Designing a minibinder against a Microbacterium nucleotidyltransferase

The target is a nucleotidyltransferase from Microbacterium, or possibly one domain of it.

Target sequence: MPPHQTALNLALRSGVDLGHAWVQELADGLGVRVLFLKGPTLSRQGLRAERTSSDVDVLVDPVAFDRLCAEIVARGWQERPAPLIGRLTSVHSSTFLHPYWPCDLDVHRHYPGMLVDPGTAFDALWAEHETSVFAQRSCTVPSRLSNIVILALHSLRGTRRQARHVTELEALVKVVLTPAERAHLPGLASRTGTAATLAEVFRRMGVVVPVDPRERDSAAARRWRERVASGSFGSYFWFAALRDARGLDRAVIASRAIWPSRSDLLLSRPETVDTTVGRTAARLRRWGRGVRSVPRALGAMTLNTRNTSIEPGGPRWN

Starting binder, 66 residues: MRKLKLEVPEKDYRFFKIAFEYFKERTGSEEEAFELLLELVEKFYPEKKEENKELVEEIREEVRRE

The predicted pose of the binder on its target:
Amino acid sequence: MPPHQTALNLALRSGVDLGHAWVQELADGLGVRVLFLKGPTLSRQGLRAERTSSDVDVLVDPVAFDRLCAEIVARGWQERPAPLIGRLTSVHSSTFLHPYWPCDLDVHRHYPGMLVDPGTAFDALWAEHETSVFAQRSCTVPSRLSNIVILALHSLRGTRRQARHVTELEALVKVVLTPAERAHLPGLASRTGTAATLAEVFRRMGVVVPVDPRERDSAAARRWRERVASGSFGSYFWFAALRDARGLDRAVIASRAIWPSRSDLLLSRPETVDTTVGRTAARLRRWGRGVRSVPRALGAMTLNTRNTSIEPGGPRWN
Amino acid sequence: MRKLKLEVPEKDYRFFKIAFEYFKERTGSEEEAFELLLELVEKFYPEKKEENKELVEEIREEVRRE
């Protein structure tokens, strides 16, 4: 057995396992509540086949998000810089890198698709949390039912980009719920603000979940439907940012969408050869990719703008 | 009975204790687990690299005598 391969495999798995334990220990020392998302817990709950995790994903009590992040930075982690579009579109989480650690930490302030106040959503998930062991440390994770909601939101966002998310959703709607879980789901959906965003999922699972018309008709619910319909491609996020921007900001965003800066290009496409020719080639390849995604993005935004009624079943993925 | 000492900041003590037990379970050897613990400590505190080399050599000398 090659020593370097054994040490590398152990270091990666150990880095992820110990990363969970480290974050849990840090949170407990600060009196901060956290919930570890995804990872081996999904397999243990019967929601996904076993697979190797490469990151630590954690949802933090929103009132404590800045405190936990500051302590992570104080321990030598550095927040990953984001290209312009990433900064304009993703304010729900921060990713932290450490030069001597084999995996990243993804720290979430809130979870996309939960349309209630982030603190309210967190409290609802926390009220039924479970534990899972990582590196012999008991870590707090969402309940099985909460993870069904979280996994459905995650997969629904990506169905038009990757076939595996469609497969995951099809498997998820067939998961057998206990009678207690079926009875509990409508209340959980209400408290997390997922009744509208997961309406089609819940219909397919055969669970009646009432949808508050104010939630269904909200701007947040409309943006969620746009995002799902567009397939979450980069062109959608650029058009959405342009729609929301004003004045000179709109001009800056438009110019950067067409011709990204060197720094944005290298951050979004690290494989880019950092020469004038290499950067120009990468920009031109970006234009080619954009042609394929622009009609879908505009269609999703145009359809949602013209629609005076909300689709009763929520976003569909077929 | 012979003991090896590793000093760590108090803020990280509980974590490194947990990590040591984790490495013992995975390796089945206190000596290998301690070496892995030293590698982990270096990731948090790179300035301990020289001290850790000395500790590793002490462990390896003990193993050779046995």
């Amino acid at each position: 057995m090659p020593p370097h391969q054994t040490a590398l495999n152990l270091a990666l798995r150990s880095g992820v396992d110990l990363g969970h334990a480290w974050v849990q220990e840090l949170a407990d020392g600060l009196g901060v509540r956290v919930l570890f998302l995804k990872g081996p817990t999904l397999s243990r709950q019967g929601l996904r086949a076993e697979r190797t995790s490469s990151d630590v994903d954690v949802l933090v009590d929103p009132v404590a998000f800045d405190r936990l992040c500051a302590e992570i930075v104080a321990r030598g982690w550095q927040e990953r810089p984001a290209p312009l579009i990433g900064r304009l579109t993703s304010v729900h989480s921060s990713t932290f890198l450490h030069p001597y650690w084999p995996c990243d930490l993804d720290v979430h302030r809130h979870y996309p698709g939960m349309l209630v106040d982030p603190g309210t959503a967190f409290d609802a998930l926390w009220a039924e949390h479970e534990t899972s062991v990582f590196a012999q440390r008991s870590c707090t994770v969402p309940s099985r039912l909460s993870n069904i909601v979280i996994l459905a939101l995650h997969s629904l966002r990506g169905t038009r980009r990757q076939a595996r998310h469609v497969t995951e959703l099809e498997a998820l709607v067939k998961v057998v719920l206990t009678p207690a879980e079926r009875a509990h789901l409508p209340g959980l959906a209400s408290r997390t603000g997922t009744a509208a965003t997961l309406a089609e999922v819940f219909r397919r699972m055969g669970v009646v979940v009432p949808v508050d018309p104010r939630e269904r008709d909200s701007a947040a619910a409309r943006r969620w439907r746009e995002r799902v319909a567009s397939g979450s491609f980069g062109s959608y996020f650029w058009f959405a940012a342009l729609r929301d921007a004003r004045g000179l900001d709109r001009a800056v965003i438009a110019s950067r969408a067409i011709w990204p800066s060197r720094s944005d290009l290298l951050l979004s496409r690290p494989e880019t050869v950092d020469t004038t020719v290499g950067r120009t080639a990468a920009r031109l390849r970006r234009w080619g990719r954009g042609v394929r995604s622009v009609p879908r993005a505009l269609g999703a935004m145009t359809l949602n703008t013209r629609n005076t009624s909300i689709e009763p079943g929520g976003p569909r993925w077929n | 009975m012979r003991k090896l000492k590793l000093e760590v900041p108090e803020k990280d003590y509980r974590f490194f204790k947990i990590a040591f037990e984790y490495f013992k379970e995975r390796t089945g050897s206190e000596e290998e687990a301690f070496e892995l613990l030293l590698e982990l400590v270096e990731k948090f505190y790179p300035e301990k690299k020289e001290e850790n080399k000395e500790l590793v050599e002490e462990i390896r000398e003990e193993v050779r005598r046995e």

Every structure and outcome described here is a model's prediction, and none was measured in an experiment.

1. What happens when the binder takes two substitutions, tyrosine 22 to leucine and lysine 43 to glutamate? Tyr22, in helix 1, lies against the target's Ser14, Asp17, Leu18 and Ala135 and hydrogen-bonds to Asp17. Lys43, in helix 2, rests on target Tyr100 and bonds to its backbone. Result: A large predicted loss, so the starting design remains the incumbent, the best so far. The model cannot place the variant reliably. Both substitutions remove hydrogen-bond donors, and either could be responsible.

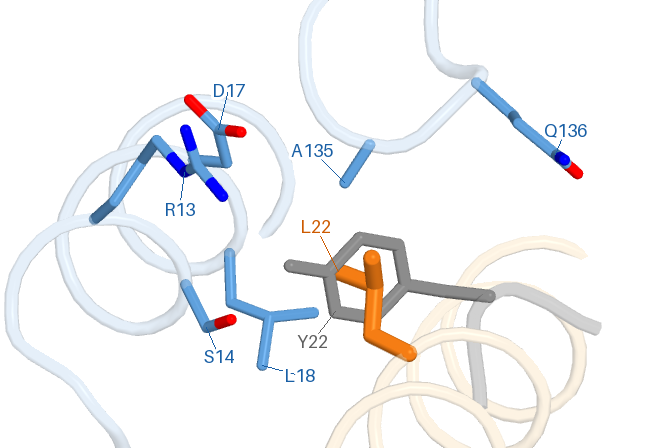
Tyrosine 22 to leucine near target Ser14, Asp17 and Leu18, with the old side chain gray, the new one orange and target residues blue. Here and below, any dashes link polar atoms that lie close in one sampled model; some don't hold up in repeat predictions, and the text doesn't count them.

2. How does phenylalanine 15 to isoleucine fare? From binder helix 1, Phe15 contacts the target's Leu18, Ala21 and Trp22. Result: The prediction is a loss, with no dependable bound arrangement to inspect. Isoleucine is also hydrophobic, but its short, branched shape probably cannot cover this patch as a flat ring does.

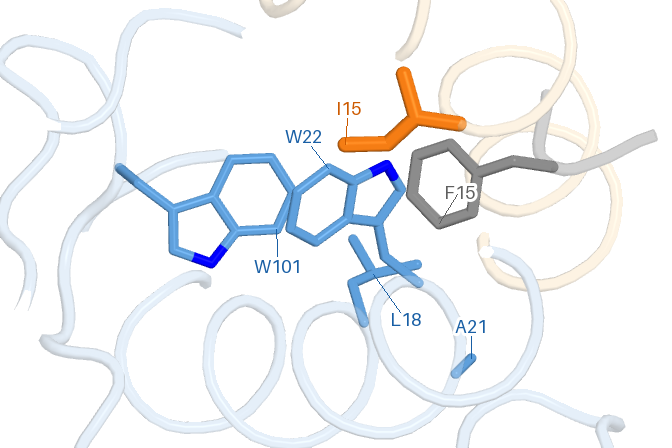
Phenylalanine 15 to isoleucine beside target Leu18, Ala21 and Trp22.

3. What follows from glutamate 39 to aspartate? Glu39, in binder helix 2, has no lasting contact with the target. Result: A predicted gain, and Asp39 joins the incumbent. It has no lasting contact either, and binder Lys43 loses its bond to the backbone of target Tyr100. The contacts do not explain the gain.

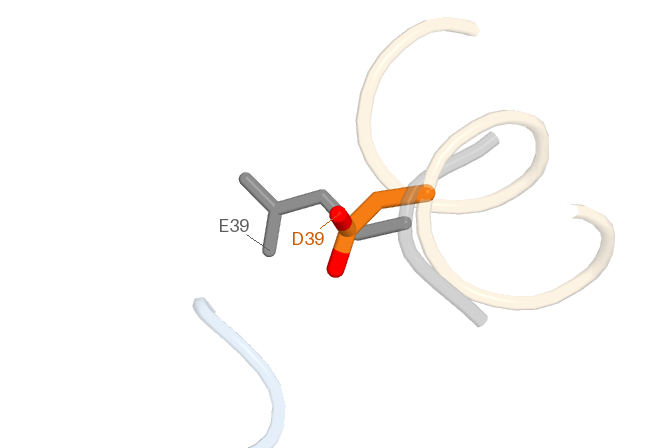
Glutamate 39 to aspartate, with no target residue near enough to draw.

4. What is the effect of lysine 49 to leucine? Lys49 sits in binder helix 3 and does not consistently touch the target. Result: The variant is dropped after a large predicted loss, its placement uncertain. No direct contact accounts for this. Trading a charge for a hydrophobic group might disturb the binder's own fold.

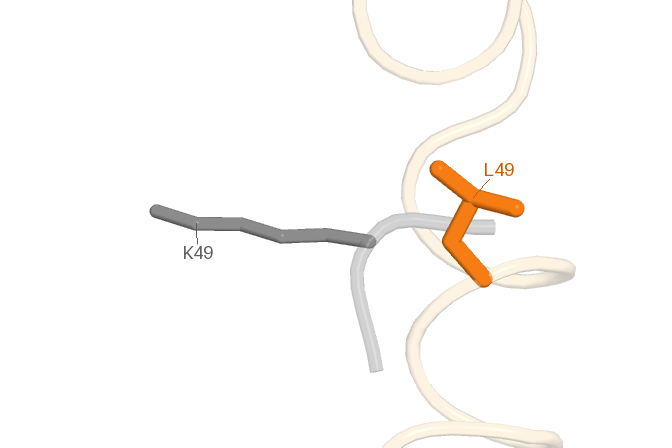
Lysine 49 to leucine, overlaid on the earlier design's pose, with no target residue within drawing range.

5. What does tyrosine 22 to leucine do alone? In the incumbent, Tyr22 hydrogen-bonds to the target's Ser14 and Asp17 and also lies against its Leu18 and Ala135. Result: A large predicted loss, again without a trustworthy complex. The substitution is harmful even with binder Lys43 intact, probably because leucine has neither the ring nor the hydroxyl that suit this partly polar site.

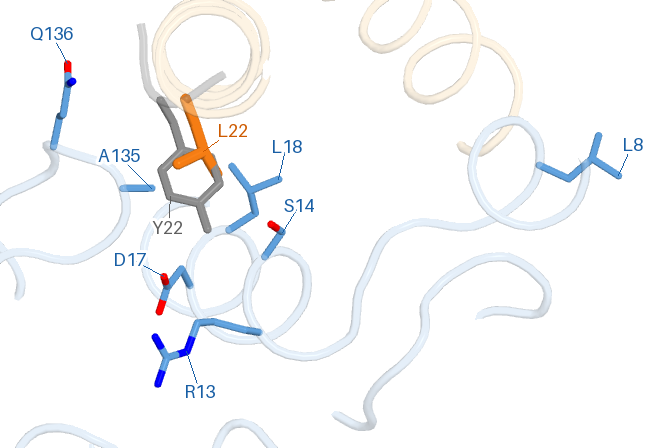
Tyrosine 22 to leucine among target Ser14, Asp17, Leu18 and Ala135.

6. How do glutamate 25 to arginine and lysine 43 to arginine fare together? Binder Glu25, in helix 1, hydrogen-bonds to target Gln136, while binder Lys43 touches target Leu10 and Tyr100. Result: The pair brings a predicted gain and is carried forward. Arg25 keeps the bond to Gln136 and also leans against it. Arg43 keeps the lysine's contacts and adds hydrogen bonds to the target backbone at Leu8 and Tyr100, and binder Leu40 now reaches target Leu18. Arginine's length and multiple donors may help, but neither substitution can be credited separately.

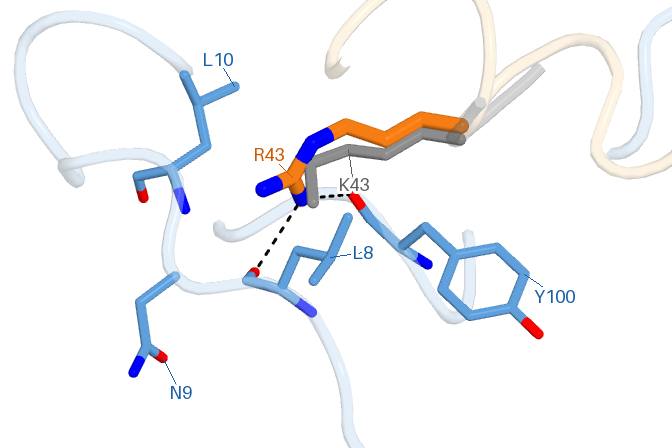
Lysine 43 to arginine near target Leu8, Leu10 and Tyr100.

7. What comes of arginine 43 to isoleucine? Binder Arg43 bonds to the target backbone at Leu8 and Tyr100 and rests on Leu10 and Tyr100. Result: Essentially no predicted change, so the incumbent keeps Arg43. Ile43 makes nonpolar contact with target Leu8, Tyr100 and Trp101, while binder Leu40 leaves target Leu18. Hydrophobic packing seems to compensate for the missing hydrogen bonds.

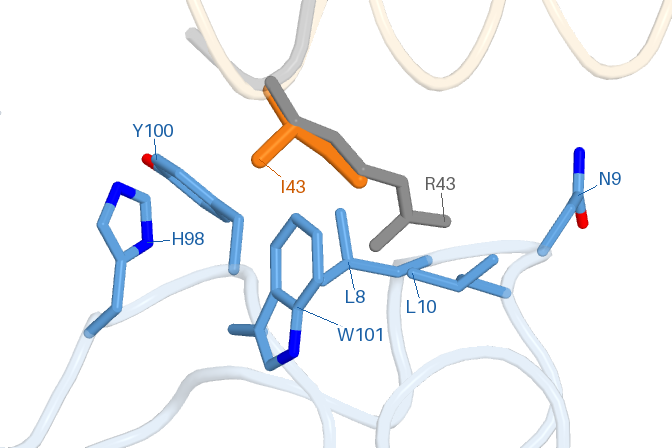
Arginine 43 to isoleucine near target Leu8, Tyr100 and Trp101.

8. What happens with aspartate 39 to glutamate, which restores the starting residue? Binder Asp39 now just grazes target Leu8. Result: The model predicts a large loss. Glu39 finds no stable partner on the target. The preference for aspartate agrees with trial 3, although so faint a contact hardly explains its size.

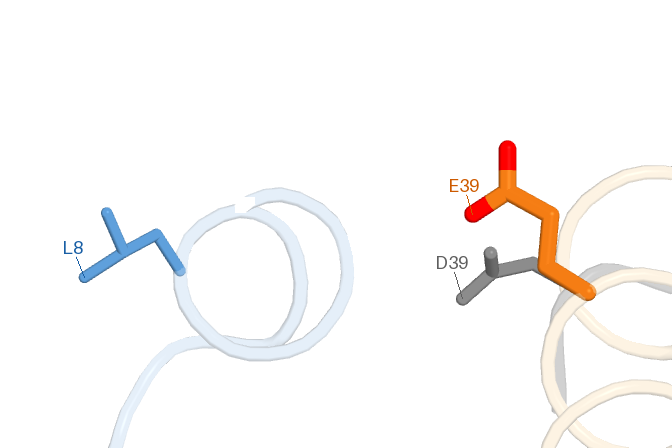
Aspartate 39 to glutamate next to target Leu8.

9. How does arginine 25 to glutamine compare with the incumbent? Binder Arg25 lies against target Gln136 and hydrogen-bonds to it. Result: The two are predicted to be about level, and Arg25 stays. Gln25 retains the bond without the packing, which suggests that a positive charge is not essential here.

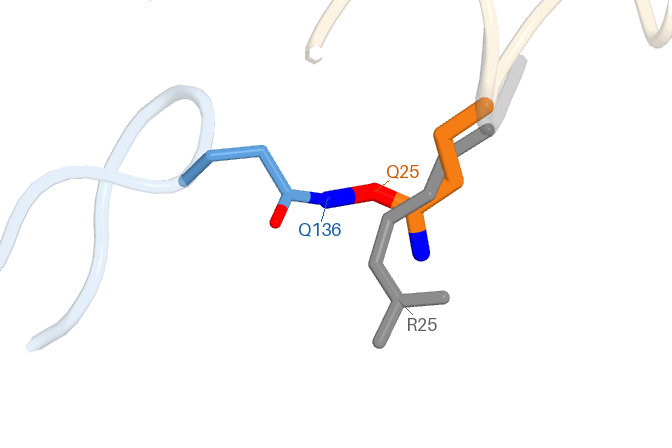
Arginine 25 to glutamine next to target Gln136.

10. What do phenylalanine 15 to tyrosine and phenylalanine 23 to leucine do together? Both rings project from binder helix 1 onto target Leu18, and Phe15 also meets target Ala21 and Trp22. Result: Neither is kept, as the predicted loss is large. Tyr15 bonds to the backbone of Leu18 and touches target Ala21, Trp22 and Glu25, while Leu23 scarcely reaches Leu18. Binder Arg43 gains contact with target Trp101, but binder Ile18 leaves target Glu25 and binder Tyr22 loses its bond to target Ser14. Poorer coverage of Leu18, through either substitution, is a plausible cause.

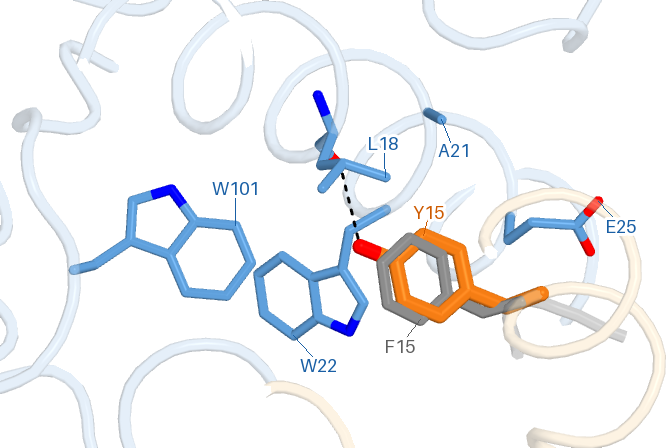
Phenylalanine 15 to tyrosine among target Leu18, Ala21, Trp22 and Glu25.

11. What follows from aspartate 12 to glycine with alanine 19 to threonine? Asp12, in a binder loop, forms a salt bridge with target Arg75, and Ala19, in helix 1, brushes target Leu18. Result: A large predicted loss, with no reliable docking. Glycine cannot make the salt bridge and may loosen the loop, while threonine may crowd Leu18. The trial cannot distinguish these possibilities.

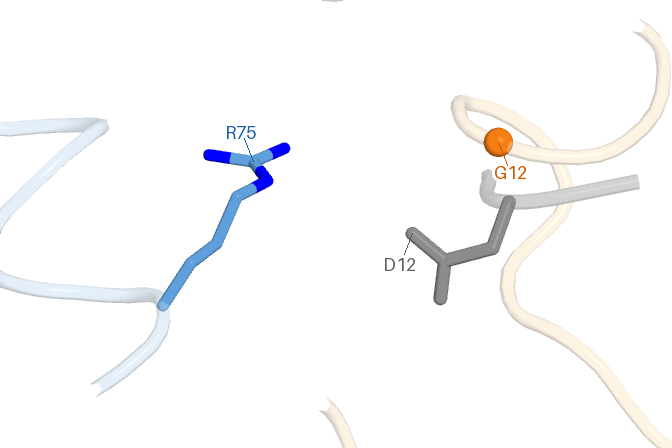
Aspartate 12 to glycine beside target Arg75.

12. What is the outcome of phenylalanine 23 to tyrosine with arginine 43 to isoleucine? Binder Phe23 contacts target Leu18. Binder Arg43 touches target Leu10 and Tyr100 and bonds to the backbone at Leu8 and Tyr100. Result: A predicted gain makes this the incumbent. Tyr23 stays on Leu18, and Ile43 nestles against target Leu10, Tyr100 and Trp101. Since Ile43 alone was neutral in trial 7, the gain appears to need Tyr23, by itself or in partnership. No new hydrogen bond to the target explains why.

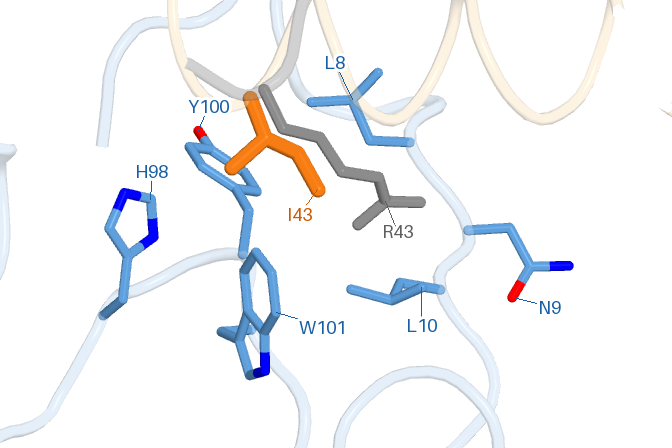
Arginine 43 to isoleucine among target Leu10, Tyr100 and Trp101.

13. How do aspartate 12 to glutamate and tyrosine 23 to methionine fare? Binder Asp12 pairs with target Arg75, and binder Tyr23 rests on target Leu18. Result: Together they give a large predicted loss. Glu12 preserves the salt bridge and lies along Arg75, whereas Met23 touches target Leu10 instead of Leu18. Removing the ring from Leu18 is a likely cost, as in trial 10, though the longer acid could also contribute.

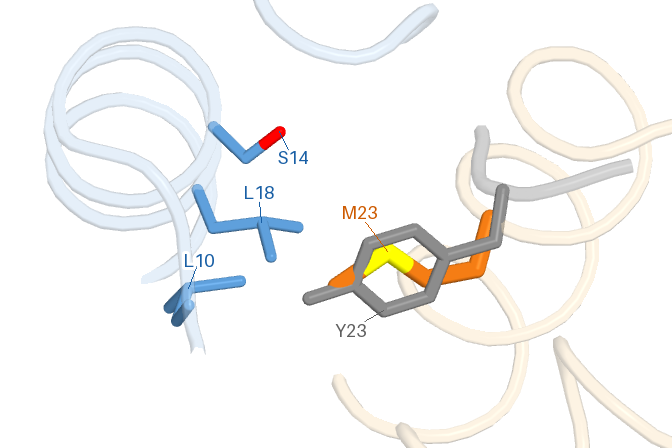
Tyrosine 23 to methionine near target Leu10, Ser14 and Leu18.

14. What does phenylalanine 44 to methionine do? Phe44, in binder helix 2, lies against the target's Trp22 and Trp101. Result: Met44 enters the incumbent with a predicted gain. It touches the same tryptophans, so a change of partners is not the reason. Its flexible, sulfur-containing chain may fit against their rings more comfortably than rigid phenylalanine.

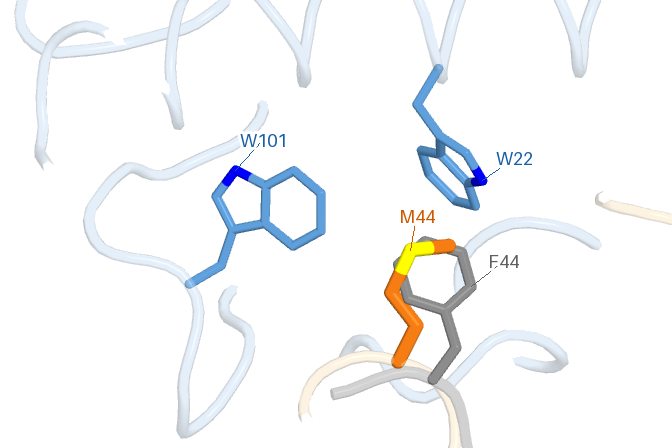
Phenylalanine 44 to methionine beside target Trp22 and Trp101.

15. What comes of arginine 14 to lysine with aspartate 39 to leucine? Arg14, in binder helix 1, lies against target Glu25 and forms a salt bridge with it, close to the like charge of target Arg137. Binder Asp39 now touches target Leu8 and bonds to the backbone of Asn9. Result: A predicted loss leaves the incumbent in place. Lys14 hardly reaches Glu25, and Leu39 touches Leu8 and Asn9 without the bond. The binder's Leu36, Leu40 and Glu42 also lose target Asn9, Leu10 and Leu8, respectively. Either missing polar interaction could matter, as could the looser seating of helix 2.

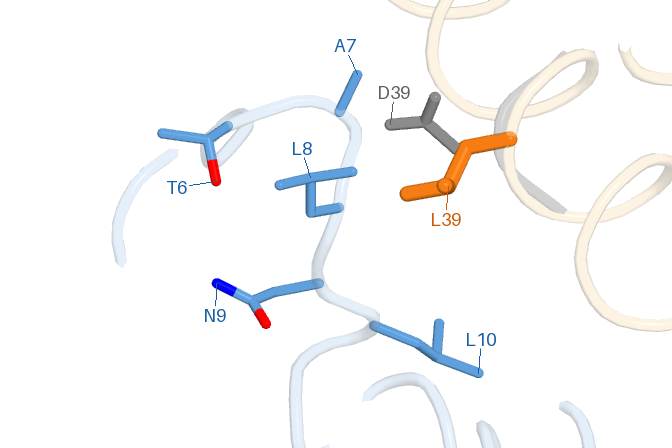
Aspartate 39 to leucine near target Leu8, Asn9 and Leu10.

16. How does tyrosine 22 to leucine fare in the present incumbent? Binder Tyr22 still bonds to target Ser14 and Asp17 and contacts target Leu18 and Ala135. Result: Once more the predicted loss is large. Leu22 touches Ser14, Leu18 and Ala135, but loses Asp17 and the hydrogen bonds. The binder's Ile18, Ala19 and Arg26 gain interactions with target Ala135, Leu18 and Ser14, respectively, while its Leu40 leaves target Leu10 and its Met44 leaves target Trp22. The new contacts apparently cannot replace tyrosine's anchoring.

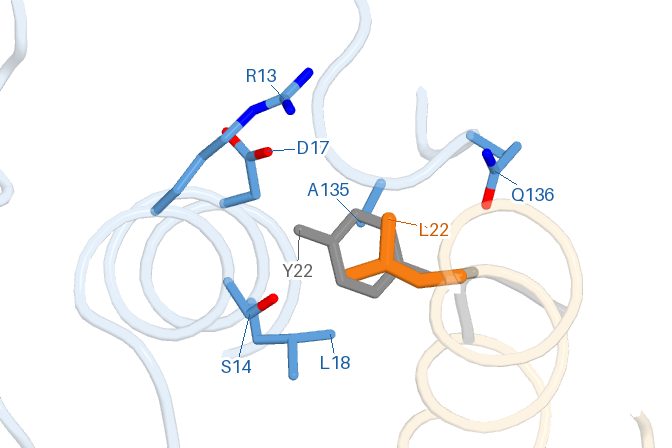
Tyrosine 22 to leucine beside target Ser14, Asp17, Leu18 and Ala135.

17. What is the effect of isoleucine 43 to tryptophan? Binder Ile43 now sits among the target's Leu8, Leu10, Tyr100 and Trp101. Result: A large predicted loss, and Ile43 stays. Trp43 touches only target Tyr100 and Pro102. The binder's Phe15 and Tyr22 pick up target Trp101 and Gln136, respectively, but its Leu36 and Asp39 lose their hold on the target loop at Leu8 and Asn9. The bulky ring probably pushes helix 2 and that loop apart.

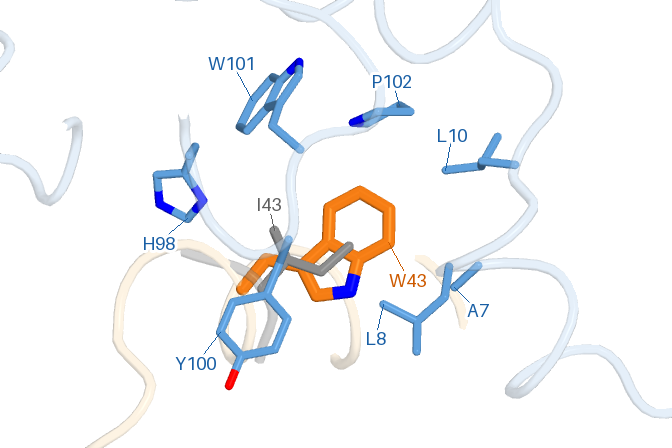
Isoleucine 43 to tryptophan among target Leu8, Leu10, Tyr100, Trp101 and Pro102.

The best design is the incumbent from trial 14, which differs from the start by Tyr23, Arg25, Asp39, Ile43 and Met44. It shows a large predicted gain over the starting binder, and its interface is modelled with confidence.

Final binder: MRKLKLEVPEKDYRFFKIAFEYYKRRTGSEEEAFELLLDLVEIMYPEKKEENKELVEEIREEVRRE

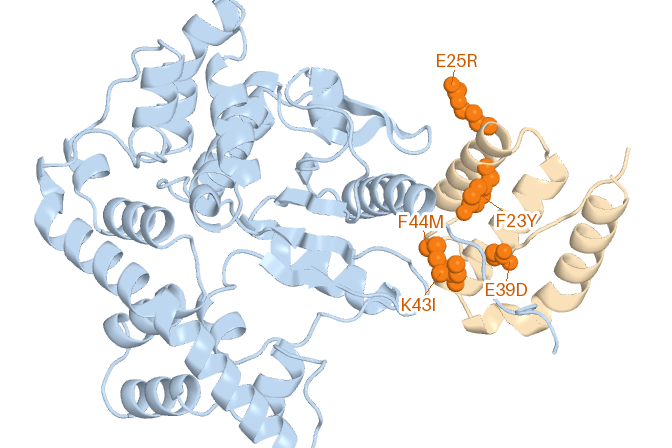
The final complex, with the target pale blue, the binder pale orange and side chains that differ from the start as orange spheres.

On binder helix 1, the predictions favor aromatic rings around target Leu18: phenylalanine at 15, tyrosine at 23 and, best supported of all, tyrosine at 22, which bonds to target Ser14 and Asp17. Binder position 25 accepts arginine or glutamine beside target Gln136. The salt bridges from binder Asp12 to target Arg75 and from binder Arg14 to target Glu25 seem worth keeping, though neither residue is changed alone.

On binder helix 2, they favor aspartate at 39 by target Leu8 and Asn9, isoleucine or arginine at 43 against target Tyr100, and methionine at 44 against target Trp22 and Trp101. They disfavor a binder with isoleucine at 15, leucine at 22, glutamate at 39, tryptophan at 43 or, away from the interface, leucine at 49. Paired substitutions also argue, less firmly, against giving up the ring at 23.